# Substitutions in a minibinder for an XRE family transcriptional regulator

The starting design was a helical minibinder of 69 residues, set against an XRE family transcriptional regulator.

Target sequence: MDSASELRERVKTMRRSAMAAALRNINLHVFKSKASAKQLSEYVADRLEVEPIEVRLWLIGEGVPESHVAGLLAVLNENSVWARHQLLPSERLAKAYEEDLYA

Starting binder: SEEEEKGLSKEELYKYKMDLADNATTAESVIKLGYEIAALIDNPEDAAKMISAARFVATIYMTDEELQQ

A model of the two together, with the target as the first chain:
């Protein structure tokens, strides 16, 4: 796997991790950390007007798609302070994180 | 290992355990089910991806303290 492919895979992993962190935040603030993945998926899906399966596919795939990032930010920001780059880190940000870890 | 699981095809058992994982509310349960689901996957790389996915999902149920361990 070449360097560009490795960076792309890291970006996907960072976006998946961001999606997990987003759901953890919602679980904490909305459900007092008591919701299942099903309940979280249904809650987010209802708010974003998508199907619950799409939310689960984001979690195990490439994170929230750009078309839904504003909606998810709105949900998160009812109880937190989130920015777009926390959900959709760029390749430049992914590369910067890698350099910082190995400095 | 459970009587409910006897007689299910591998694909039916996979779907059953995925549903159990969807309804789990603890990191321990999600991770345990993730390993059980991975054991049903023939391709070792795909099995490893399932375990990695379960560990990402499990972080939803962890406290800040647990995440630092």
């Amino acid at each position: 796997m070449d360097s560009a492919s490795e960076l792309r895979e890291r970006v996907k992993t960072m976006r998946r991790s961001a999606m997990a962190a987003a759901l953890r935040n919602i679980n904490l603030h909305v459900f007092k950390s008591k919701a299942s993945a099903k309940q979280l998926s249904e809650y987010v899906a209802d708010r974003l007007e998508v199907e619950p399966i799409e939310v689960r596919l984001w979690l195990i795939g490439e994170g929230v798609p750009e078309s839904h990032v504003a909606g998810l930010l709105a949900v998160l920001n009812e109880n937190s302070v989130w920015a777009r780059h926390q959900l959709l880190p760029s390749e430049r940000l992914a590369k910067a994180y890698e350099e910082d870890l190995y400095a | 290992s459970e009587e409910e699981e006897k007689g299910l095809s591998k694909e039916e058992l996979y779907k059953y355990k995925m549903d159990l994982a969807d309804n789990a509310t603890t990191a321990e349960s999600v991770i345990k089910l993730g390993y059980e689901i991975a054991a049903l996957i023939d391709n070792p790389e795909d099995a490893a991806k399932m375990i990695s996915a379960a560990r990402f999902v499990a972080t939803i149920y962890m406290t800040d303290e647990e995440l630092q361990q």

No experiments were involved: all structures and binding effects were predicted by computation.

In the binder's first helix, Asp22 formed a salt bridge with target Arg56 and backbone hydrogen bonds with target Ala37 and Lys38. In its third helix, Val57 rested on target Leu59, and Ile60 on target Ala20 and Leu23. Binder Thr25 and Tyr61 met target Ser36 in a loop, while binder Thr59 and Leu67 engaged target Arg24.

## Candidate 1: M62A

Binder Met62, in a loop, only grazed target Arg24. With M62A, the binder was expected to bind less avidly than the starting design. No reliable pose emerged, leaving the cause unclear, and methionine stayed.

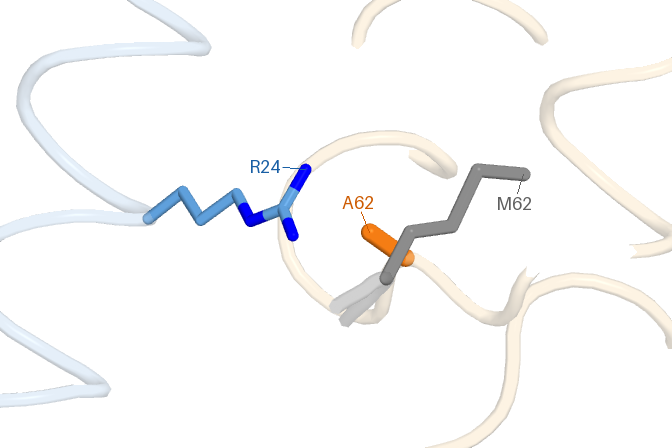
M62A beside target Arg24, with the old side chain gray, the new one orange and the target blue. Here and below, any dashes link polar atoms that lie close in one sampled model; the description keeps to bonds found in a majority of the models.

## Candidate 2: D22W

Binder Asp22 lay against target Lys38 and paired with Arg56. According to the prediction, D22W made the binder far better at holding the target, and this became the best design so far. Tryptophan kept the backbone bond to Lys38 and covered target Ala37, Arg56, Leu59 and Ile60. Burying this largely nonpolar patch probably outweighed the lost salt bridge.

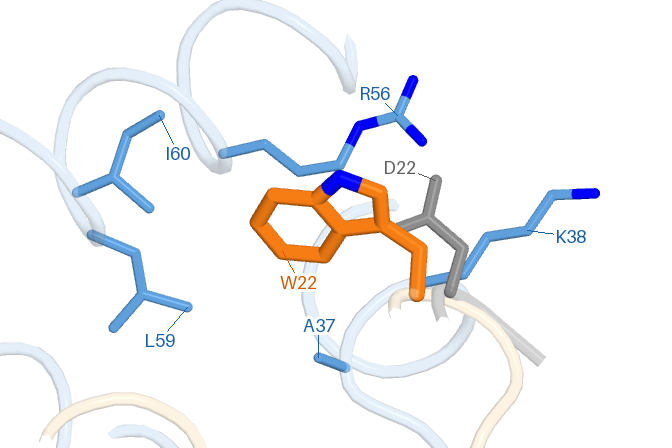
D22W with target Ala37, Lys38, Arg56, Leu59 and Ile60.

## Candidate 3: W22Q

The binder was altered by W22Q, replacing the ring that covered that patch. Its predicted grip loosened greatly, so tryptophan stayed. Glutamine made backbone hydrogen bonds with target Ser36, Ala37 and Lys38, but these apparently could not replace the ring's packing.

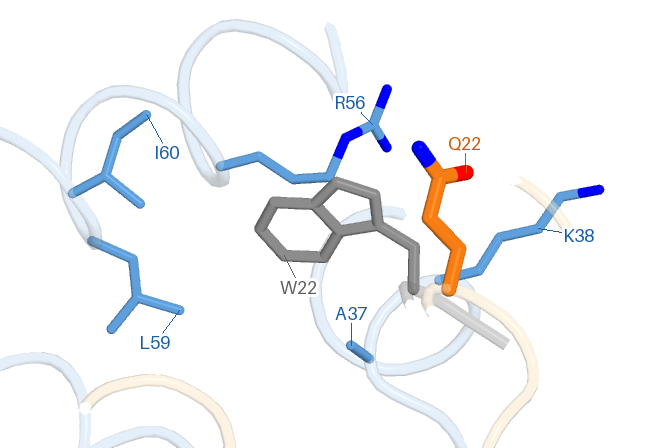
W22Q with target Ala37, Lys38, Arg56, Leu59 and Ile60.

## Candidate 4: L67E

Leu67, in the binder's fourth helix, leaned on target Arg24. The L67E candidate was expected to bind far less avidly than the best design so far and was dropped. Glutamate formed a salt bridge with Arg24, perhaps too little compensation for losing leucine's nonpolar contact.

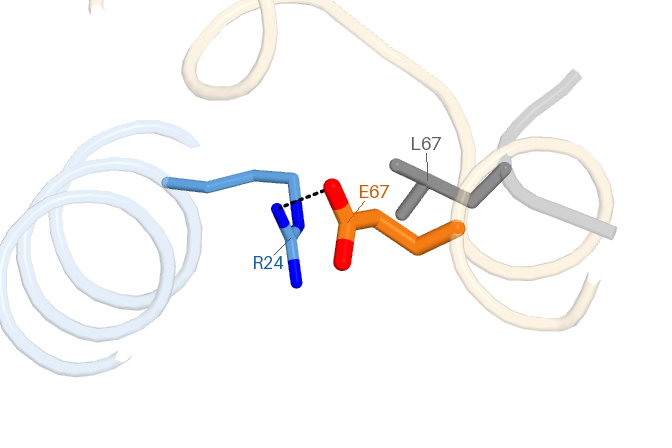
L67E beside target Arg24.

## Candidate 5: I60E

Binder Ile60 sat against target Ala20, Leu23 and Leu59. I60E was predicted to make the binder much worse at holding the target and was discarded. The variant could not be placed reliably; burying a charge among these nonpolar residues was probably costly.

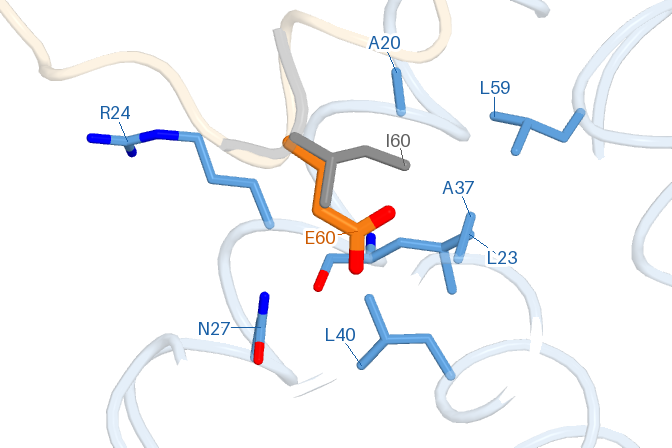
I60E laid onto the earlier pose, near target Ala20, Leu23 and Leu59.

## Candidate 6: Y61Q

Y61Q replaced the binder tyrosine that touched target Ser36 and hydrogen-bonded to the Ala37 backbone. The modelled grip loosened, and tyrosine stayed. Glutamine bonded to the target's Ala35 backbone instead, while binder Ala53 and Phe56 lost contacts. The rigid ring may have helped seat the third helix.

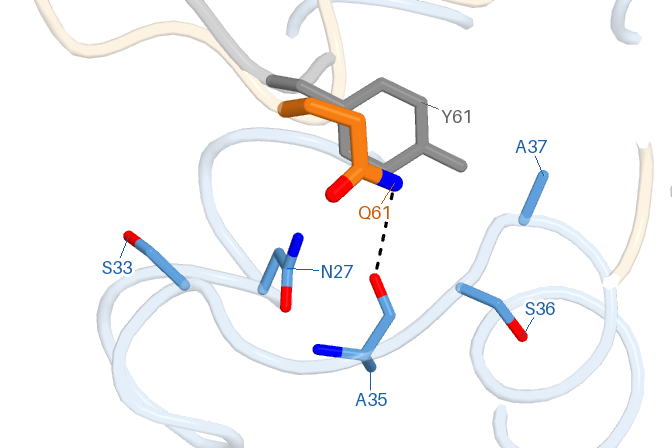
Y61Q near target Ala35, Ser36 and Ala37.

## Candidate 7: D64E

Asp64, in the binder's fourth helix, formed a salt bridge with target Arg24. With D64E, the binder was expected to bind about as avidly as the best design so far, which stood. Glutamate found no stable partner on the target, suggesting that the bridge contributed little.

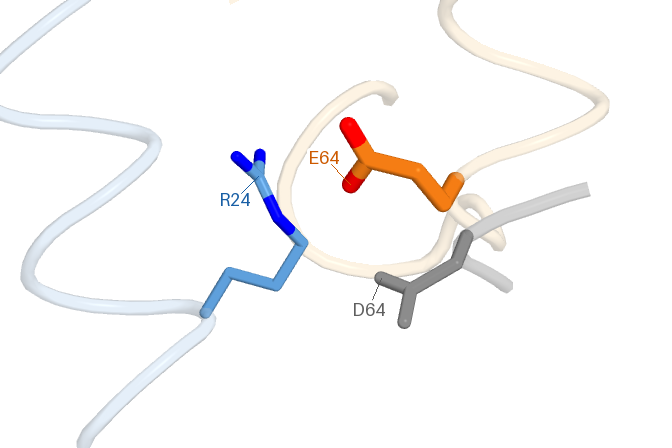
D64E beside target Arg24.

## Candidate 8: N23W

Asn23, in the binder's first helix, brushed target Ser36 and Lys38. In the prediction, N23W made the binder far worse at holding the target, and it was rejected. Tryptophan made no lasting contact and the binder shifted, possibly because the original arrangement had no room for the ring.

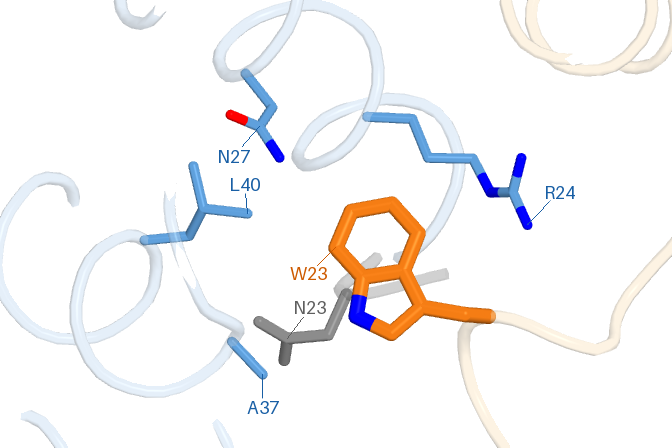
N23W with the old binder laid onto the new pose, showing target Arg24, Asn27, Ala37 and Leu40.

## Candidate 9: W22M

W22M removed the binder ring spanning target Ala37, Arg56, Leu59 and Ile60. The computed grip weakened sharply, so tryptophan remained. Methionine touched target Ala37, Lys38 and Arg56 but missed Leu59 and Ile60. The site seemed to need breadth as well as hydrophobicity.

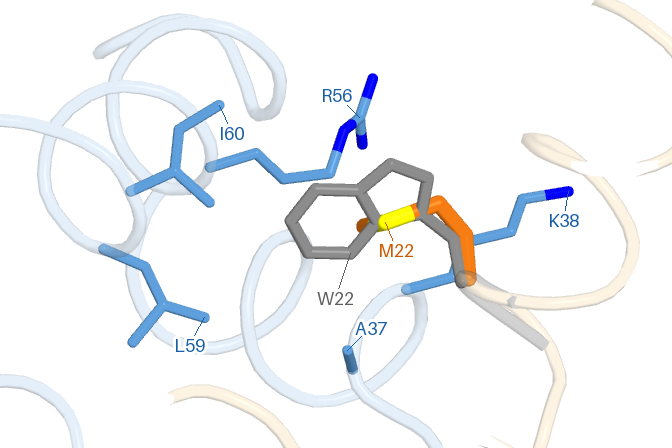
W22M with target Ala37, Lys38, Arg56, Leu59 and Ile60.

## Candidate 10: I60L

I60L moved the branch point of the binder side chain facing target Ala20, Leu23 and Leu59. This candidate was expected to bind about as avidly as the best design so far and was not adopted. Leucine kept those partners and added target Ala37. Binder Phe56 gained contact with target Leu59 as Trp22 lost it, so gains and losses may have cancelled.

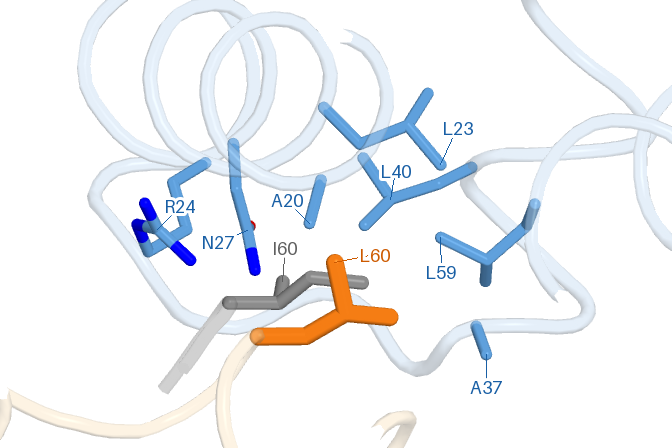
I60L among target Ala20, Leu23, Ala37 and Leu59.

## Candidate 11: L67Y

Binder Leu67 rested on target Arg24. According to the prediction, L67Y made the binder worse at holding the target, and leucine stayed. Tyrosine also lay against Arg24, so the contacts did not explain the loss.

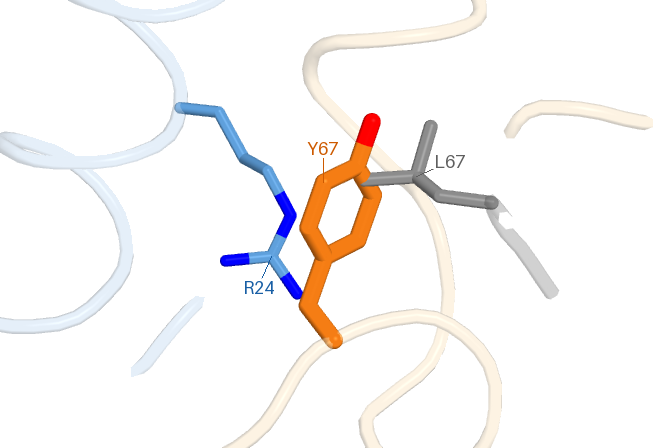
L67Y beside target Arg24, with the old binder laid onto the new pose.

## Candidate 12: N23H

The binder was altered by N23H, where asparagine had skimmed target Ser36 and Lys38. Its predicted grip loosened, and asparagine was retained. Histidine pressed against Lys38, but together with the tryptophan result, this suggested that the position tolerated bulky rings poorly.

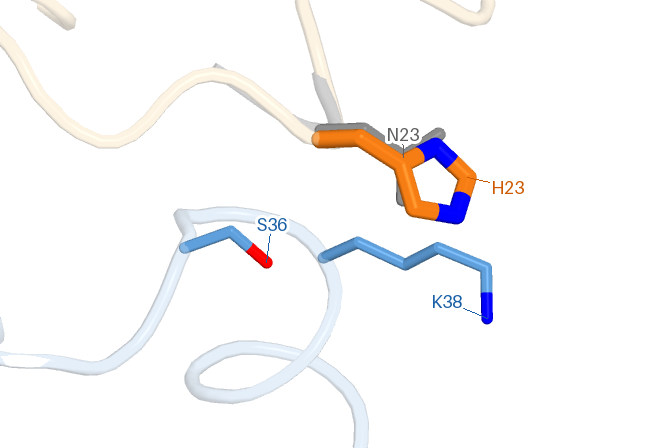
N23H beside target Ser36 and Lys38.

## Candidate 13: I60M

Binder Ile60 still contacted target Ala20, Leu23 and Leu59. The I60M candidate was expected to bind far less avidly than the best design so far and was set aside. Methionine kept those contacts and reached target Ala37, but binder Trp22 lost target Ile60, and binder Leu67 lost target Arg24. The longer, flexible chain may have disturbed packing elsewhere.

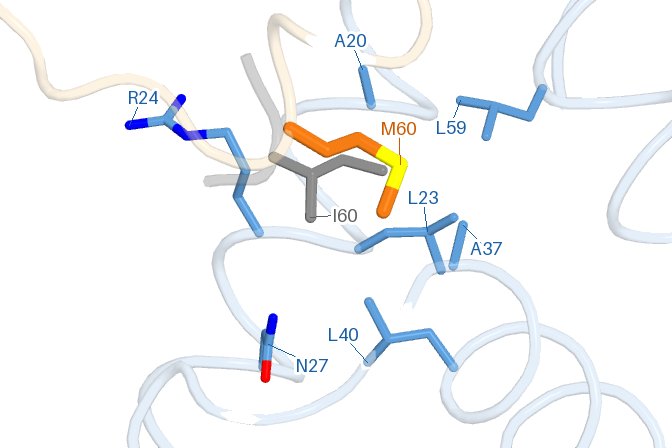
I60M among target Ala20, Leu23, Ala37 and Leu59.

## Candidate 14: M62Q

In the best design so far, the backbone of binder Met62 hydrogen-bonded to target Arg24. M62Q was predicted to make the binder worse at holding the target and was not kept. Glutamine preserved that bond, leaving no clear explanation at the interface.

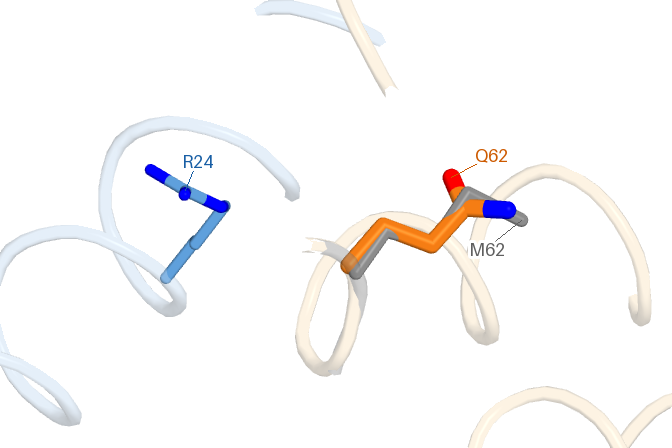
M62Q beside target Arg24.

## Candidate 15: A24T

A24T changed a binder loop residue at the fringe of target Ser36 and Ala37. The modelled grip remained much as it was, and alanine stayed. Threonine made equally faint contact, as might be expected at a peripheral position.

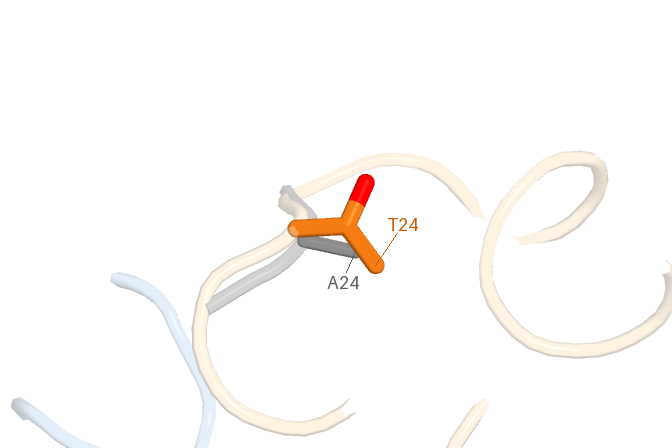
A24T, with no target residue close enough to be drawn.

## Candidate 16: F56N

Phe56, in the binder's third helix, lay against target Thr13, Arg16 and Ser17. With F56N, the binder was expected to bind more avidly than the best design so far, which it replaced. Asparagine stayed against Arg16 and hydrogen-bonded to target Ser17 and the backbones of Arg16 and Leu59. A small amide probably suited these polar groups better than a phenyl ring.

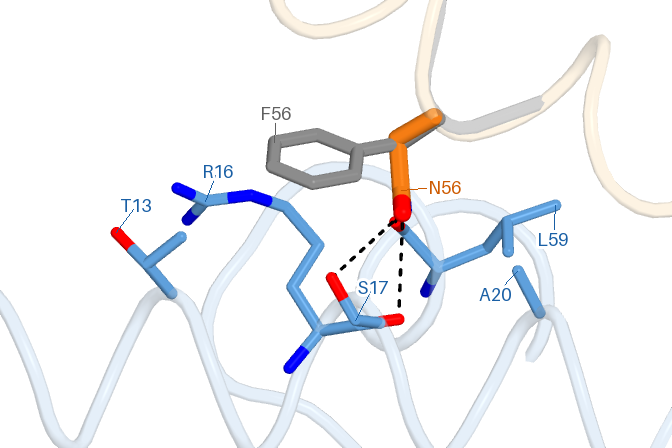
F56N with target Thr13, Arg16, Ser17, Ala20 and Leu59.

## Candidate 17: I60L

With Asn56 in place, binder Ile60 still met target Ala20, Leu23 and Leu59. According to the prediction, I60L now made the binder worse at holding the target, so isoleucine stayed. Leucine touched target Ala20, Leu23, Arg24, Ala37 and Leu40 but lost Leu59. Its earlier tolerance may have depended on compensating packing by binder Phe56.

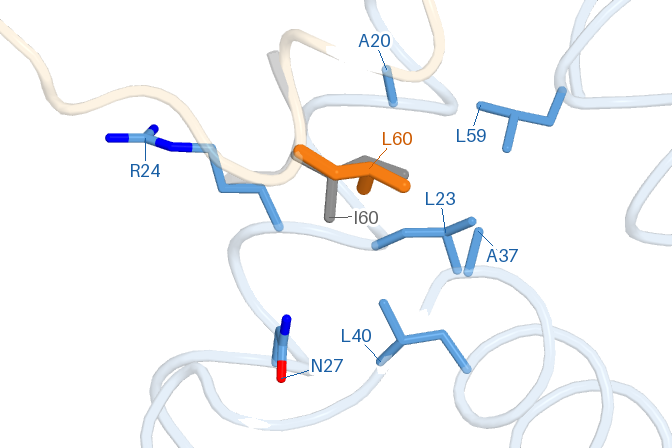
I60L among target Ala20, Leu23, Arg24, Ala37, Leu40 and Leu59.

## The final design and what this target wants

The best design carried D22W and F56N. It had a confidently modelled interface and was predicted to bind far better than the start.

Final binder: SEEEEKGLSKEELYKYKMDLAWNATTAESVIKLGYEIAALIDNPEDAAKMISAARNVATIYMTDEELQQ

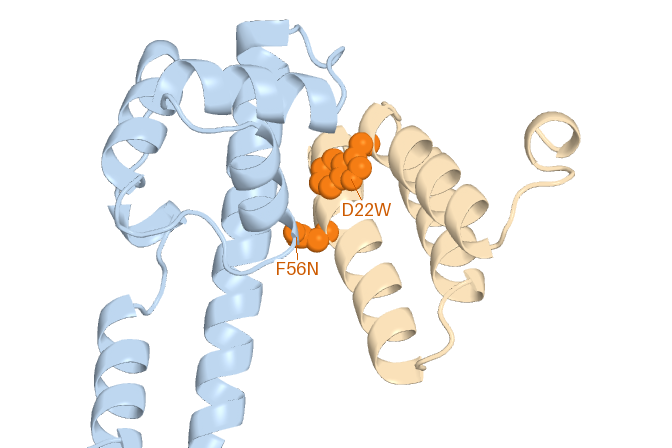
The final complex, with the target pale blue, the binder pale orange and the D22W and F56N side chains as orange spheres.

The predictions favored a broad aromatic side chain at binder position 22, where tryptophan covered target Ala37, Arg56, Leu59 and Ile60. At binder position 60 they favored a branched aliphatic residue, most dependably isoleucine, against target Ala20, Leu23 and Leu59. At position 56 they preferred a small amide able to hydrogen-bond near target Arg16 and Ser17. Around these, they favored keeping binder Tyr61 by target Ser36 and Ala37, and binder Met62 and Leu67 by target Arg24.

They disfavored rings at binder position 23, smaller side chains at 22, glutamate or methionine at 60, and glutamate or tyrosine at 67. At both 22 and 67, suitable nonpolar packing was predicted to hold the target better than a salt bridge to the nearby arginine.